Researcher: The target is intraflagellar transport protein 122 homolog, possibly a single domain of it: MRAVLAWREVVREECVYDITFKPDGSQVVIAAGKRVLVYDTADGSVIQPLSGHSAIVYCVDYAKDGKQFASGSADKSVIIWTSKLQGILRYTHNDSIQSLAYNPVTQQLASCTCSDFGE

The starting design is a 93-residue minibinder: SEKLMKIAMFLANNALKQMKKLSKKQIAKILTSKPFREAEREFLNAAKKFKKDEKDKKKKKSKKGKKLLIRAIIALIYLLAALFKQIRRVKNQ

Co-folded model of the target and the binder:
């Protein structure tokens, strides 16, 4: 019979780099490790972790209309997600994505890379 | 609200782990930064409203009291978001 493993077996905890809220406050989006985590704020249930990035996710930002959010990663990509958590677009840049911001008026997304090209 | 508090506690523990790697000067820069101070003020205000309402209600739980608790926890998560951004900023200097 196999010995029961101790519950103290350590699972490495991911570093959190960024957090954003859906504008209506119903979702929290967290950049943790290589994943984008989405939680429902009403009851704190995990809606789902989002895969698509192959390296650390540094930044997340929710569009002010609440219809989409973006994630940026060391894998040099920006992924656009719908509020229903479907990845709809992926843009690849020439370097790691350091920050993202949606323009609150135009809804245009700006990104900044390590090389300062801002693509 | 119990699960939402668990999210806040997870984020707080993660932030503390990252801050342990920082110098005292870096920590001071984070804690005196304007974005952190503004988020801290918003959290303290939300917590104050919840505690005042709890005191005024005495023996009766209310829908308003639960709503105020949730708002305070959300404000705490906003404070932690500001903290994560400032940690990354000082590490890049």
């Amino acid at each position: 019979m196999r010995a029961v493993l101790a519950w103290r077996e350590v699972v490495r905890e991911e570093c959190v780099y960024d957090i954003t809220f859906k504008p209506d406050g119903s979702q929290v989006v967290i950049a943790a490790g290589k994943r984008v985590l989405v939680y429902d704020t009403a009851d704190g249930s995990v809606i789902q972790p989002l895969s698509g990035h192959s390296a650390i996710v540094y930044c997340v930002d929710y569009a002010k209309d609440g219809k989409q959010f973006a994630s940026g990663s060391a894998d040099k990509s920006v992924i656009i997600w719908t509020s229903k958590l479907q990845g709809i677009l992926r843009y690849t840049h020439n370097d790691s994505i350091q920050s993202l911001a949606y323009n609150p008026v135009t809804q245009q997304l700006a990104s900044c890379t390590c090389s300062d090209f801002g693509e | 609200s119990e699960k939402l508090m668990k999210i806040a506690m997870f984020l707080a523990n993660n932030a503390l782990k990252q801050m342990k790697k920082l110098s005292k000067k870096q920590i001071a820069k984070i804690l005196t930064s304007k974005p952190f101070r503004e988020a801290e003020r918003e959290f303290l205000n939300a917590a104050k409203k919840f505690k005042k309402d709890e005191k005024d209600k005495k023996k009766k739980k209310s829908k308003k009291g639960k709503k105020l608790l949730i708002r305070a926890i959300i404000a705490l998560i906003y404070l932690l978001a500001a903290l994560f951004k400032q940690i990354r900023r000082v590490k890049n200097q």

How does it sit?

Modeller: Every structure and outcome here is a computed prediction, untested by experiment. Two binder helices lie across the target's strands and loops. On helix 1, L4, I7 and L11 cover target T41, Y39, V16, I19 and I30, while N14 and Q18 hydrogen-bond to loop backbone. On helix 4, I74, I77, Y78, A81 and F84 gather around target I19 and F21, and R88 reaches target Q98.

Researcher: Binder N14 bonds to the backbone of target E14 and V16, while binder L80 has no lasting contact. Would ordering N14→K with L80→N give me a better binder?

Modeller: No, a far worse one is predicted, with no reliable placement on the target. Lysine probably cannot reproduce the amide's backbone bonds, and a polar residue at 80 may disturb the binder's own packing. Either could be responsible.

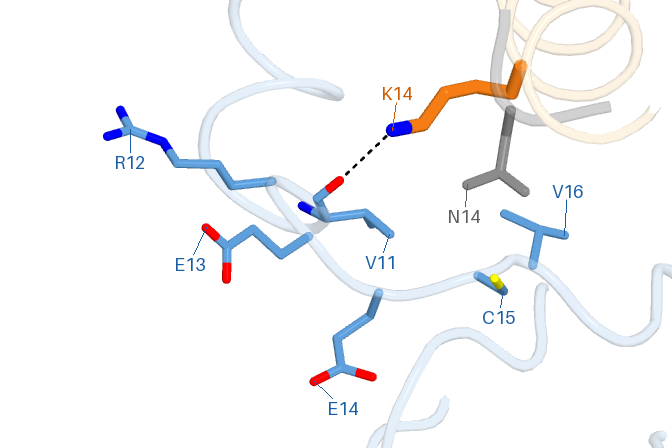
N14→K beside target V11 to V16, with the old side chain gray, the new one orange and target residues blue. Throughout, dashed lines are the polar contacts of just the one model drawn; a bond that most other predictions lack is treated as absent in the text.

Researcher: Binder F10, on helix 1, has no consistent partner. Does F10→L weaken or strengthen binding?

Modeller: It strengthens predicted binding, and this design becomes the incumbent. L10 rests against target W7, although binder K3 loses target D43. Leucine may fit beside the tryptophan more easily than a rigid ring does.

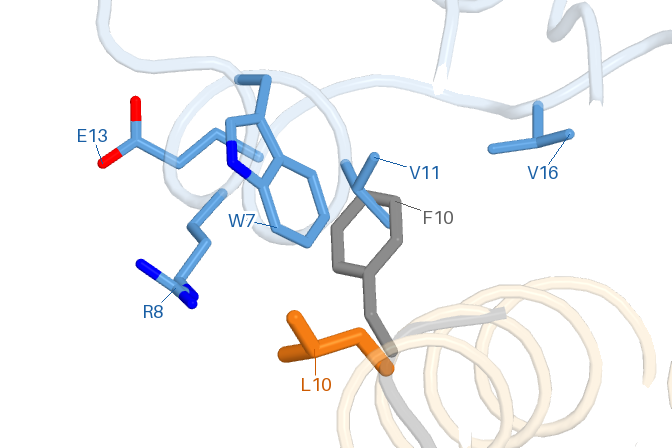
F10→L near target W7, V11 and V16.

Researcher: Binder L4 now lies against target Y39 and bonds to it through its backbone. Binder Q18 touches target C15 and bonds to V16's backbone. What is the net effect of L4→F with Q18→I?

Modeller: A large net loss in predicted binding, with no convincing pose. Isoleucine cannot make glutamine's side-chain hydrogen bond, and phenylalanine may crowd target Y39, but the effects cannot be separated.

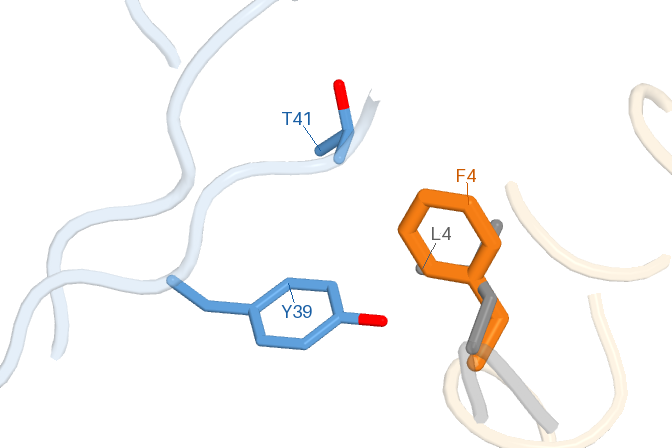
L4→F near target Y39 and T41, with the variant overlaid on the earlier pose.

Researcher: Binder K3 touches target G44, and binder N14 bonds to the backbone of target V11, E14 and V16. Tell me if K3→L with N14→E compromises binding.

Modeller: Yes, severely in the prediction, which finds no settled arrangement. Glutamate cannot donate hydrogen bonds as asparagine does, and it brings negative charge to an acidic loop. Losing the lysine may also matter.

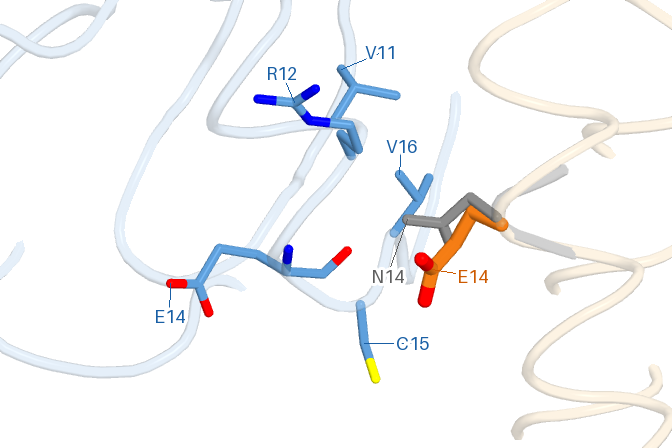
N14→E near target V11, E14 and V16, with the variant placed on the earlier pose.

Researcher: Take K3→E alone, at that contact with target G44. Would one anticipate weaker binding than the incumbent's?

Modeller: Yes, much weaker binding is anticipated, and the binder has no dependable position. Repulsion from nearby target D43 is a plausible cause in this pose.

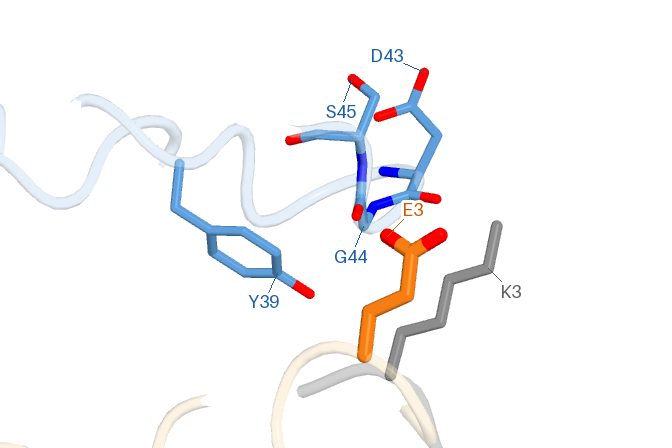
K3→E near target Y39, D43 and G44, with the variant superimposed on the earlier pose.

Researcher: Binder R88 lies against target Y17, Y58 and Q98, bonding to Q98's side chain and backbone. Would ordering R88→K give me a better binder?

Modeller: No, a worse one is predicted. K88 forms a salt bridge with target D18 and bonds to the backbone of target Y58 and Q98. Here that apparently fails to repay the lost packing of arginine's broad, flat end.

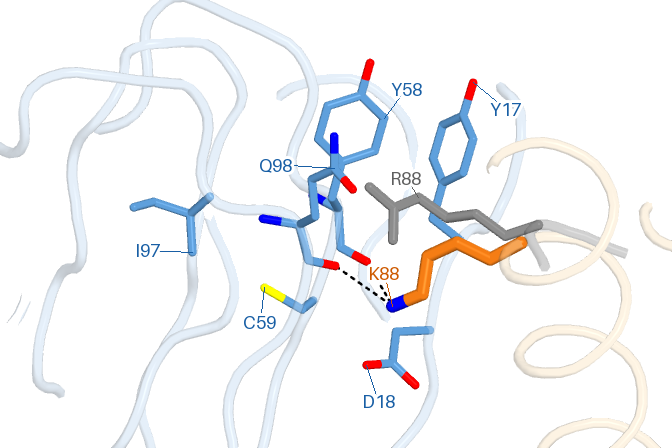
R88→K among target Y17, D18, Y58 and Q98.

Researcher: Binder I7 touches target W7 and Y39, and binder L10 shares W7. Does I7→V with L10→K weaken or strengthen binding?

Modeller: It weakens modelled binding. V7 meets target Y39 and G44, but neither changed residue holds W7. Binder N14 and K17 also lose backbone bonds to target V11 and R12, respectively. Stripping hydrophobic cover from the tryptophan may loosen this stretch.

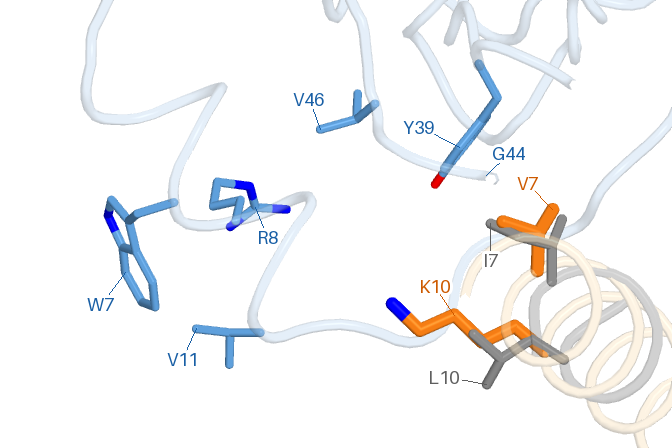
I7→V and L10→K near target W7, Y39 and G44.

Researcher: Binder F84 covers target V16 and I19. What is the net effect of F84→L?

Modeller: A large computed loss, leaving no trustworthy pose. Leucine is still hydrophobic, so the present arrangement may depend on the ring's reach or shape.

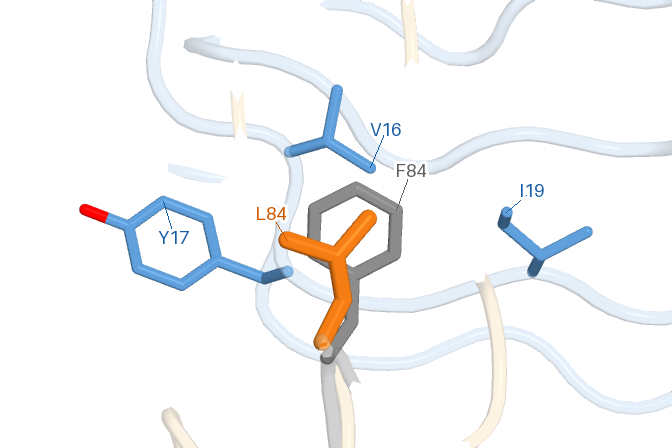
F84→L near target V16, Y17 and I19, with the variant overlaid on the earlier pose.

Researcher: On helix 4, I77 touches target F21 and A81 touches target I19. Tell me if I77→V with A81→W compromises binding.

Modeller: Yes, predicted binding suffers greatly, and no clear docking emerges. Tryptophan probably overfills the space alanine occupies, though shortening residue 77 could contribute.

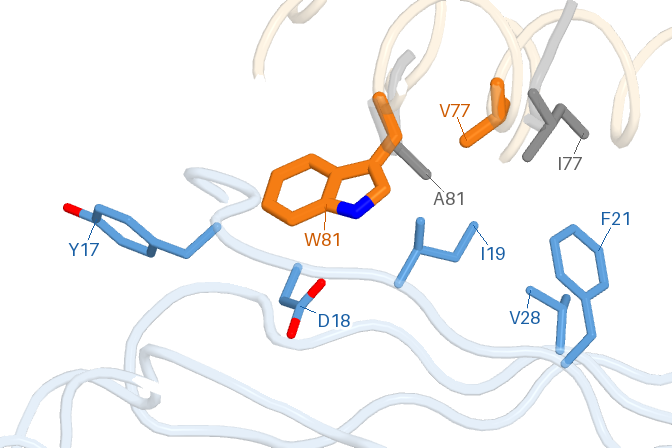
I77→V and A81→W near target I19, F21 and V28.

Researcher: Binder L11 sits against target V16, I19 and I30. Would one anticipate L11→M binding less well than the incumbent?

Modeller: Yes, far weaker binding is anticipated, without a well-defined complex. Methionine's longer chain may be hard to accommodate where helix 1 meets this hydrophobic patch.

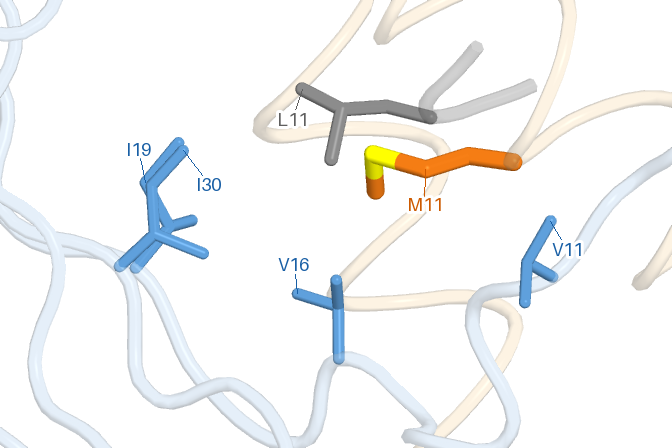
L11→M among target V16, I19 and I30.

Researcher: Binder K17 bonds to target R12's backbone, and binder I70 has no regular contact. Would ordering K17→R with I70→L give me a better binder?

Modeller: Yes, a better one is predicted, and both changes enter the incumbent. R17 bonds to the backbone of target V11, R12 and E14, while L70 still lacks a partner. Arginine's additional hydrogen-bond donors offer an explanation, but neither change is isolated.

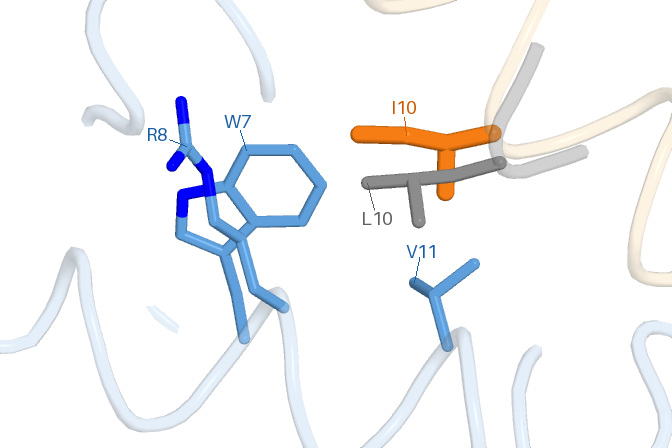
L10→I near target W7, R8 and V11.

Researcher: And L4→V with L10→I, which belongs just before that pair, on the design carrying only F10→L? There binder L4 holds target Y39 and binder L10 touches target W7. Does it weaken or strengthen binding?

Modeller: It weakens predicted binding against that design, and neither change is kept. V4 meets target T41 instead of Y39, while I10 touches target W7 and V11. Losing Y39 may hurt, and both new residues branch near the backbone, which suits helices less well.

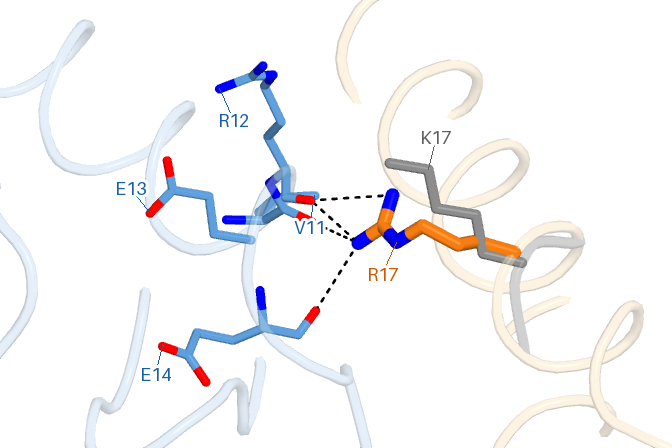
K17→R beside target V11, R12 and E14.

Researcher: In the incumbent with R17 and L70, binder E54 on helix 3 has no stable contact, and binder R88 still holds target Y17, Y58 and Q98. What is the net effect of E54→L with R88→K?

Modeller: A net loss in predicted binding. L54 gains no partner, and K88 only bonds to target Y58's backbone. Binder I7 loses target W7, and binder I77 loses target I19. Giving up arginine's packing may again be costly.

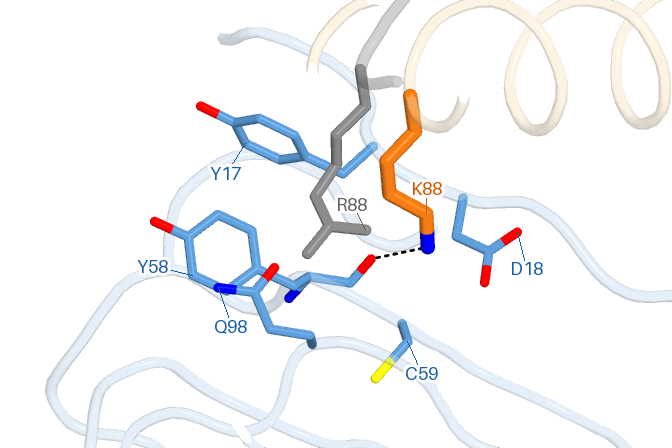
R88→K near target Y17, D18, Y58 and Q98.

Researcher: Binder L11 still covers target V16, I19 and I30, and R88 keeps those same partners. Tell me if L11→A with R88→K compromises binding.

Modeller: It doesn't; predicted binding strengthens greatly, making this the incumbent. The pose shifts, with A11 touching target V16 and K88 forming a salt bridge with target D18. Binder L4, I7 and L10 gain target G44, I30 and V16, respectively, while binder K3, I7 and N14 lose target G44, W7 and V11. Since both earlier K88 designs fare worse, the smaller residue at 11 probably allows a seating that suits lysine, though alanine is never tried alone.

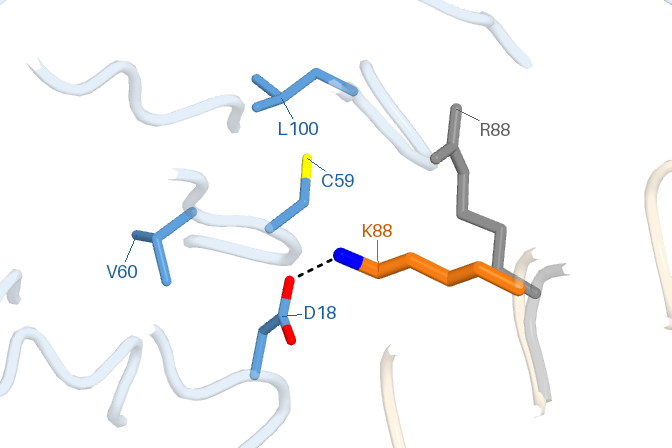
R88→K near target D18, C59, V60 and L100, with the earlier binder laid onto this design's pose.

Researcher: Binder K3 now only grazes target Y39. Would one anticipate weaker binding from K3→E here?

Modeller: No, comparable binding is anticipated, and the incumbent stays. E3 lies against target Y39 and hydrogen-bonds to it. The shift may have moved this position away from target D43, making a previously damaging charge tolerable.

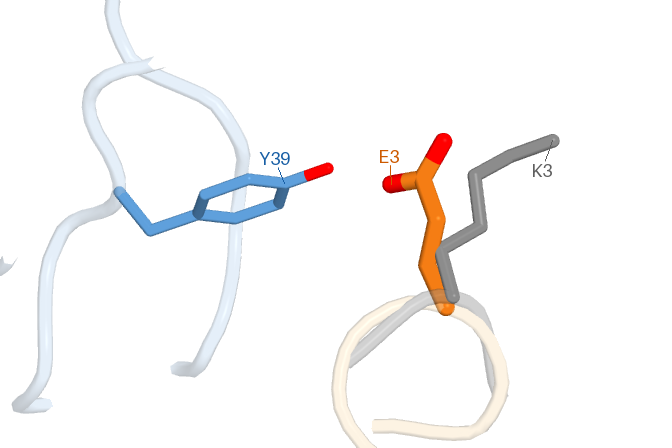
K3→E beside target Y39.

Researcher: Binder A11 touches just target V16. Would ordering A11→Y give me a better binder?

Modeller: No, a far worse one is predicted. Y11 contacts target V16, D18 and I19, bonding to D18 and I19's backbone. However, binder A81 loses target F21, and binder F84 loses target Y17 and D18. The ring seems to win its own contacts by propping helix 4 away.

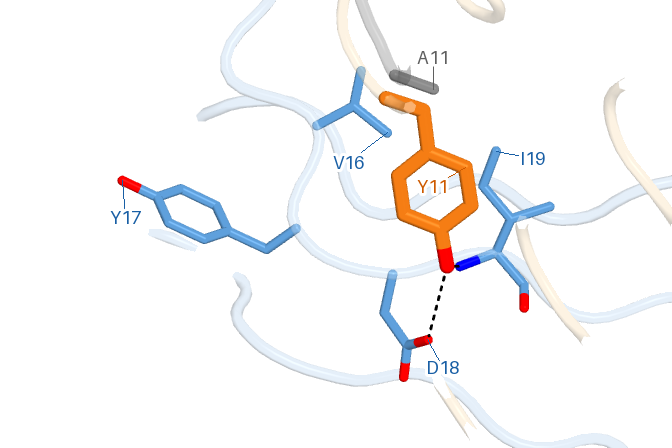
A11→Y among target V16, Y17, D18 and I19.

Researcher: Binder F84 now spans target Y17, D18 and I19. Does F84→N weaken or strengthen binding?

Modeller: Neither; modelled binding is about steady, and F84 stays. N84 only brushes those residues, while binder N14 trades its backbone bond from target V16 to Y17 and packs there too. That may compensate, or the ring may matter less in this pose than when leucine replaces it in the earlier one.

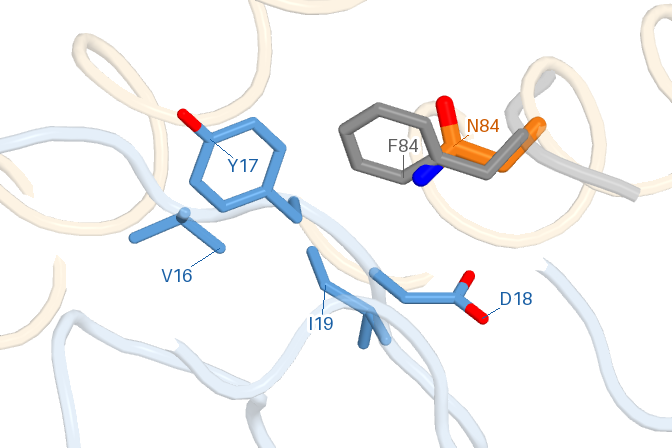
F84→N near target V16, Y17, D18 and I19.

Researcher: Neither binder K20, on helix 1, nor binder K58, in a loop, consistently meets the target. What is the net effect of K20→R with K58→G?

Modeller: Essentially no net effect is predicted, so neither is kept. Both new residues also lack lasting contacts, which probably explains it.

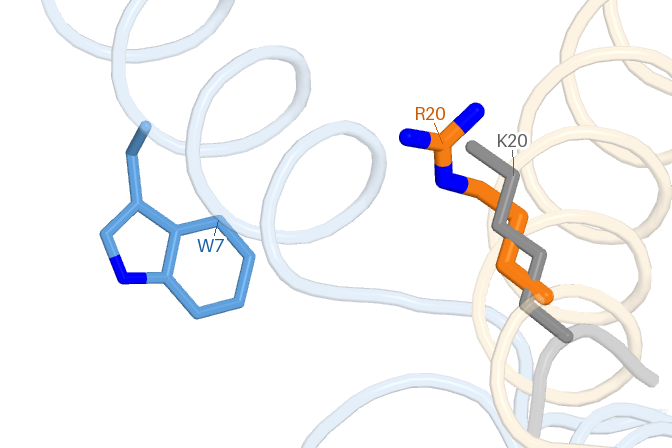
K20→R with target W7.

Researcher: Which design is best overall?

Modeller: The one carrying F10→L, L11→A, K17→R, I70→L and R88→K, with a confidently modelled interface and far better predicted binding than the start: SEKLMKIAMLAANNALRQMKKLSKKQIAKILTSKPFREAEREFLNAAKKFKKDEKDKKKKKSKKGKKLLLRAIIALIYLLAALFKQIKRVKNQ

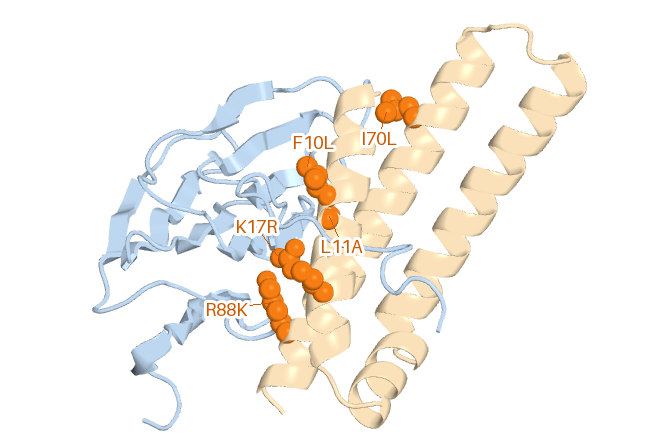
The final complex, with the target pale blue, the binder pale orange and side chains differing from the start as orange spheres.

Researcher: What does this target want from a binder?

Modeller: The predictions favor two closely fitting hydrophobic helix faces with polar anchors. On helix 1, L4 and I7 cover target Y39, G44 and I30, while L10 and a small A11 meet target V16. On helix 4, L70 reaches target D43 and G44, and I74, I77, Y78 and a small A81 enclose target I19 and F21. The anchors are binder N14's amide, bonding to loop backbone, and binder K88, pairing with target D18. That lysine is favored only alongside A11.

They disfavor long or bulky residues at binder position 11. Less certainly, because the changes come in pairs, they disfavor bulk at 81 and charge at 10 or 14. Binder positions 3 and 84 appear sensitive before the pose shifts and tolerant afterwards, so judge changes there against the current pose.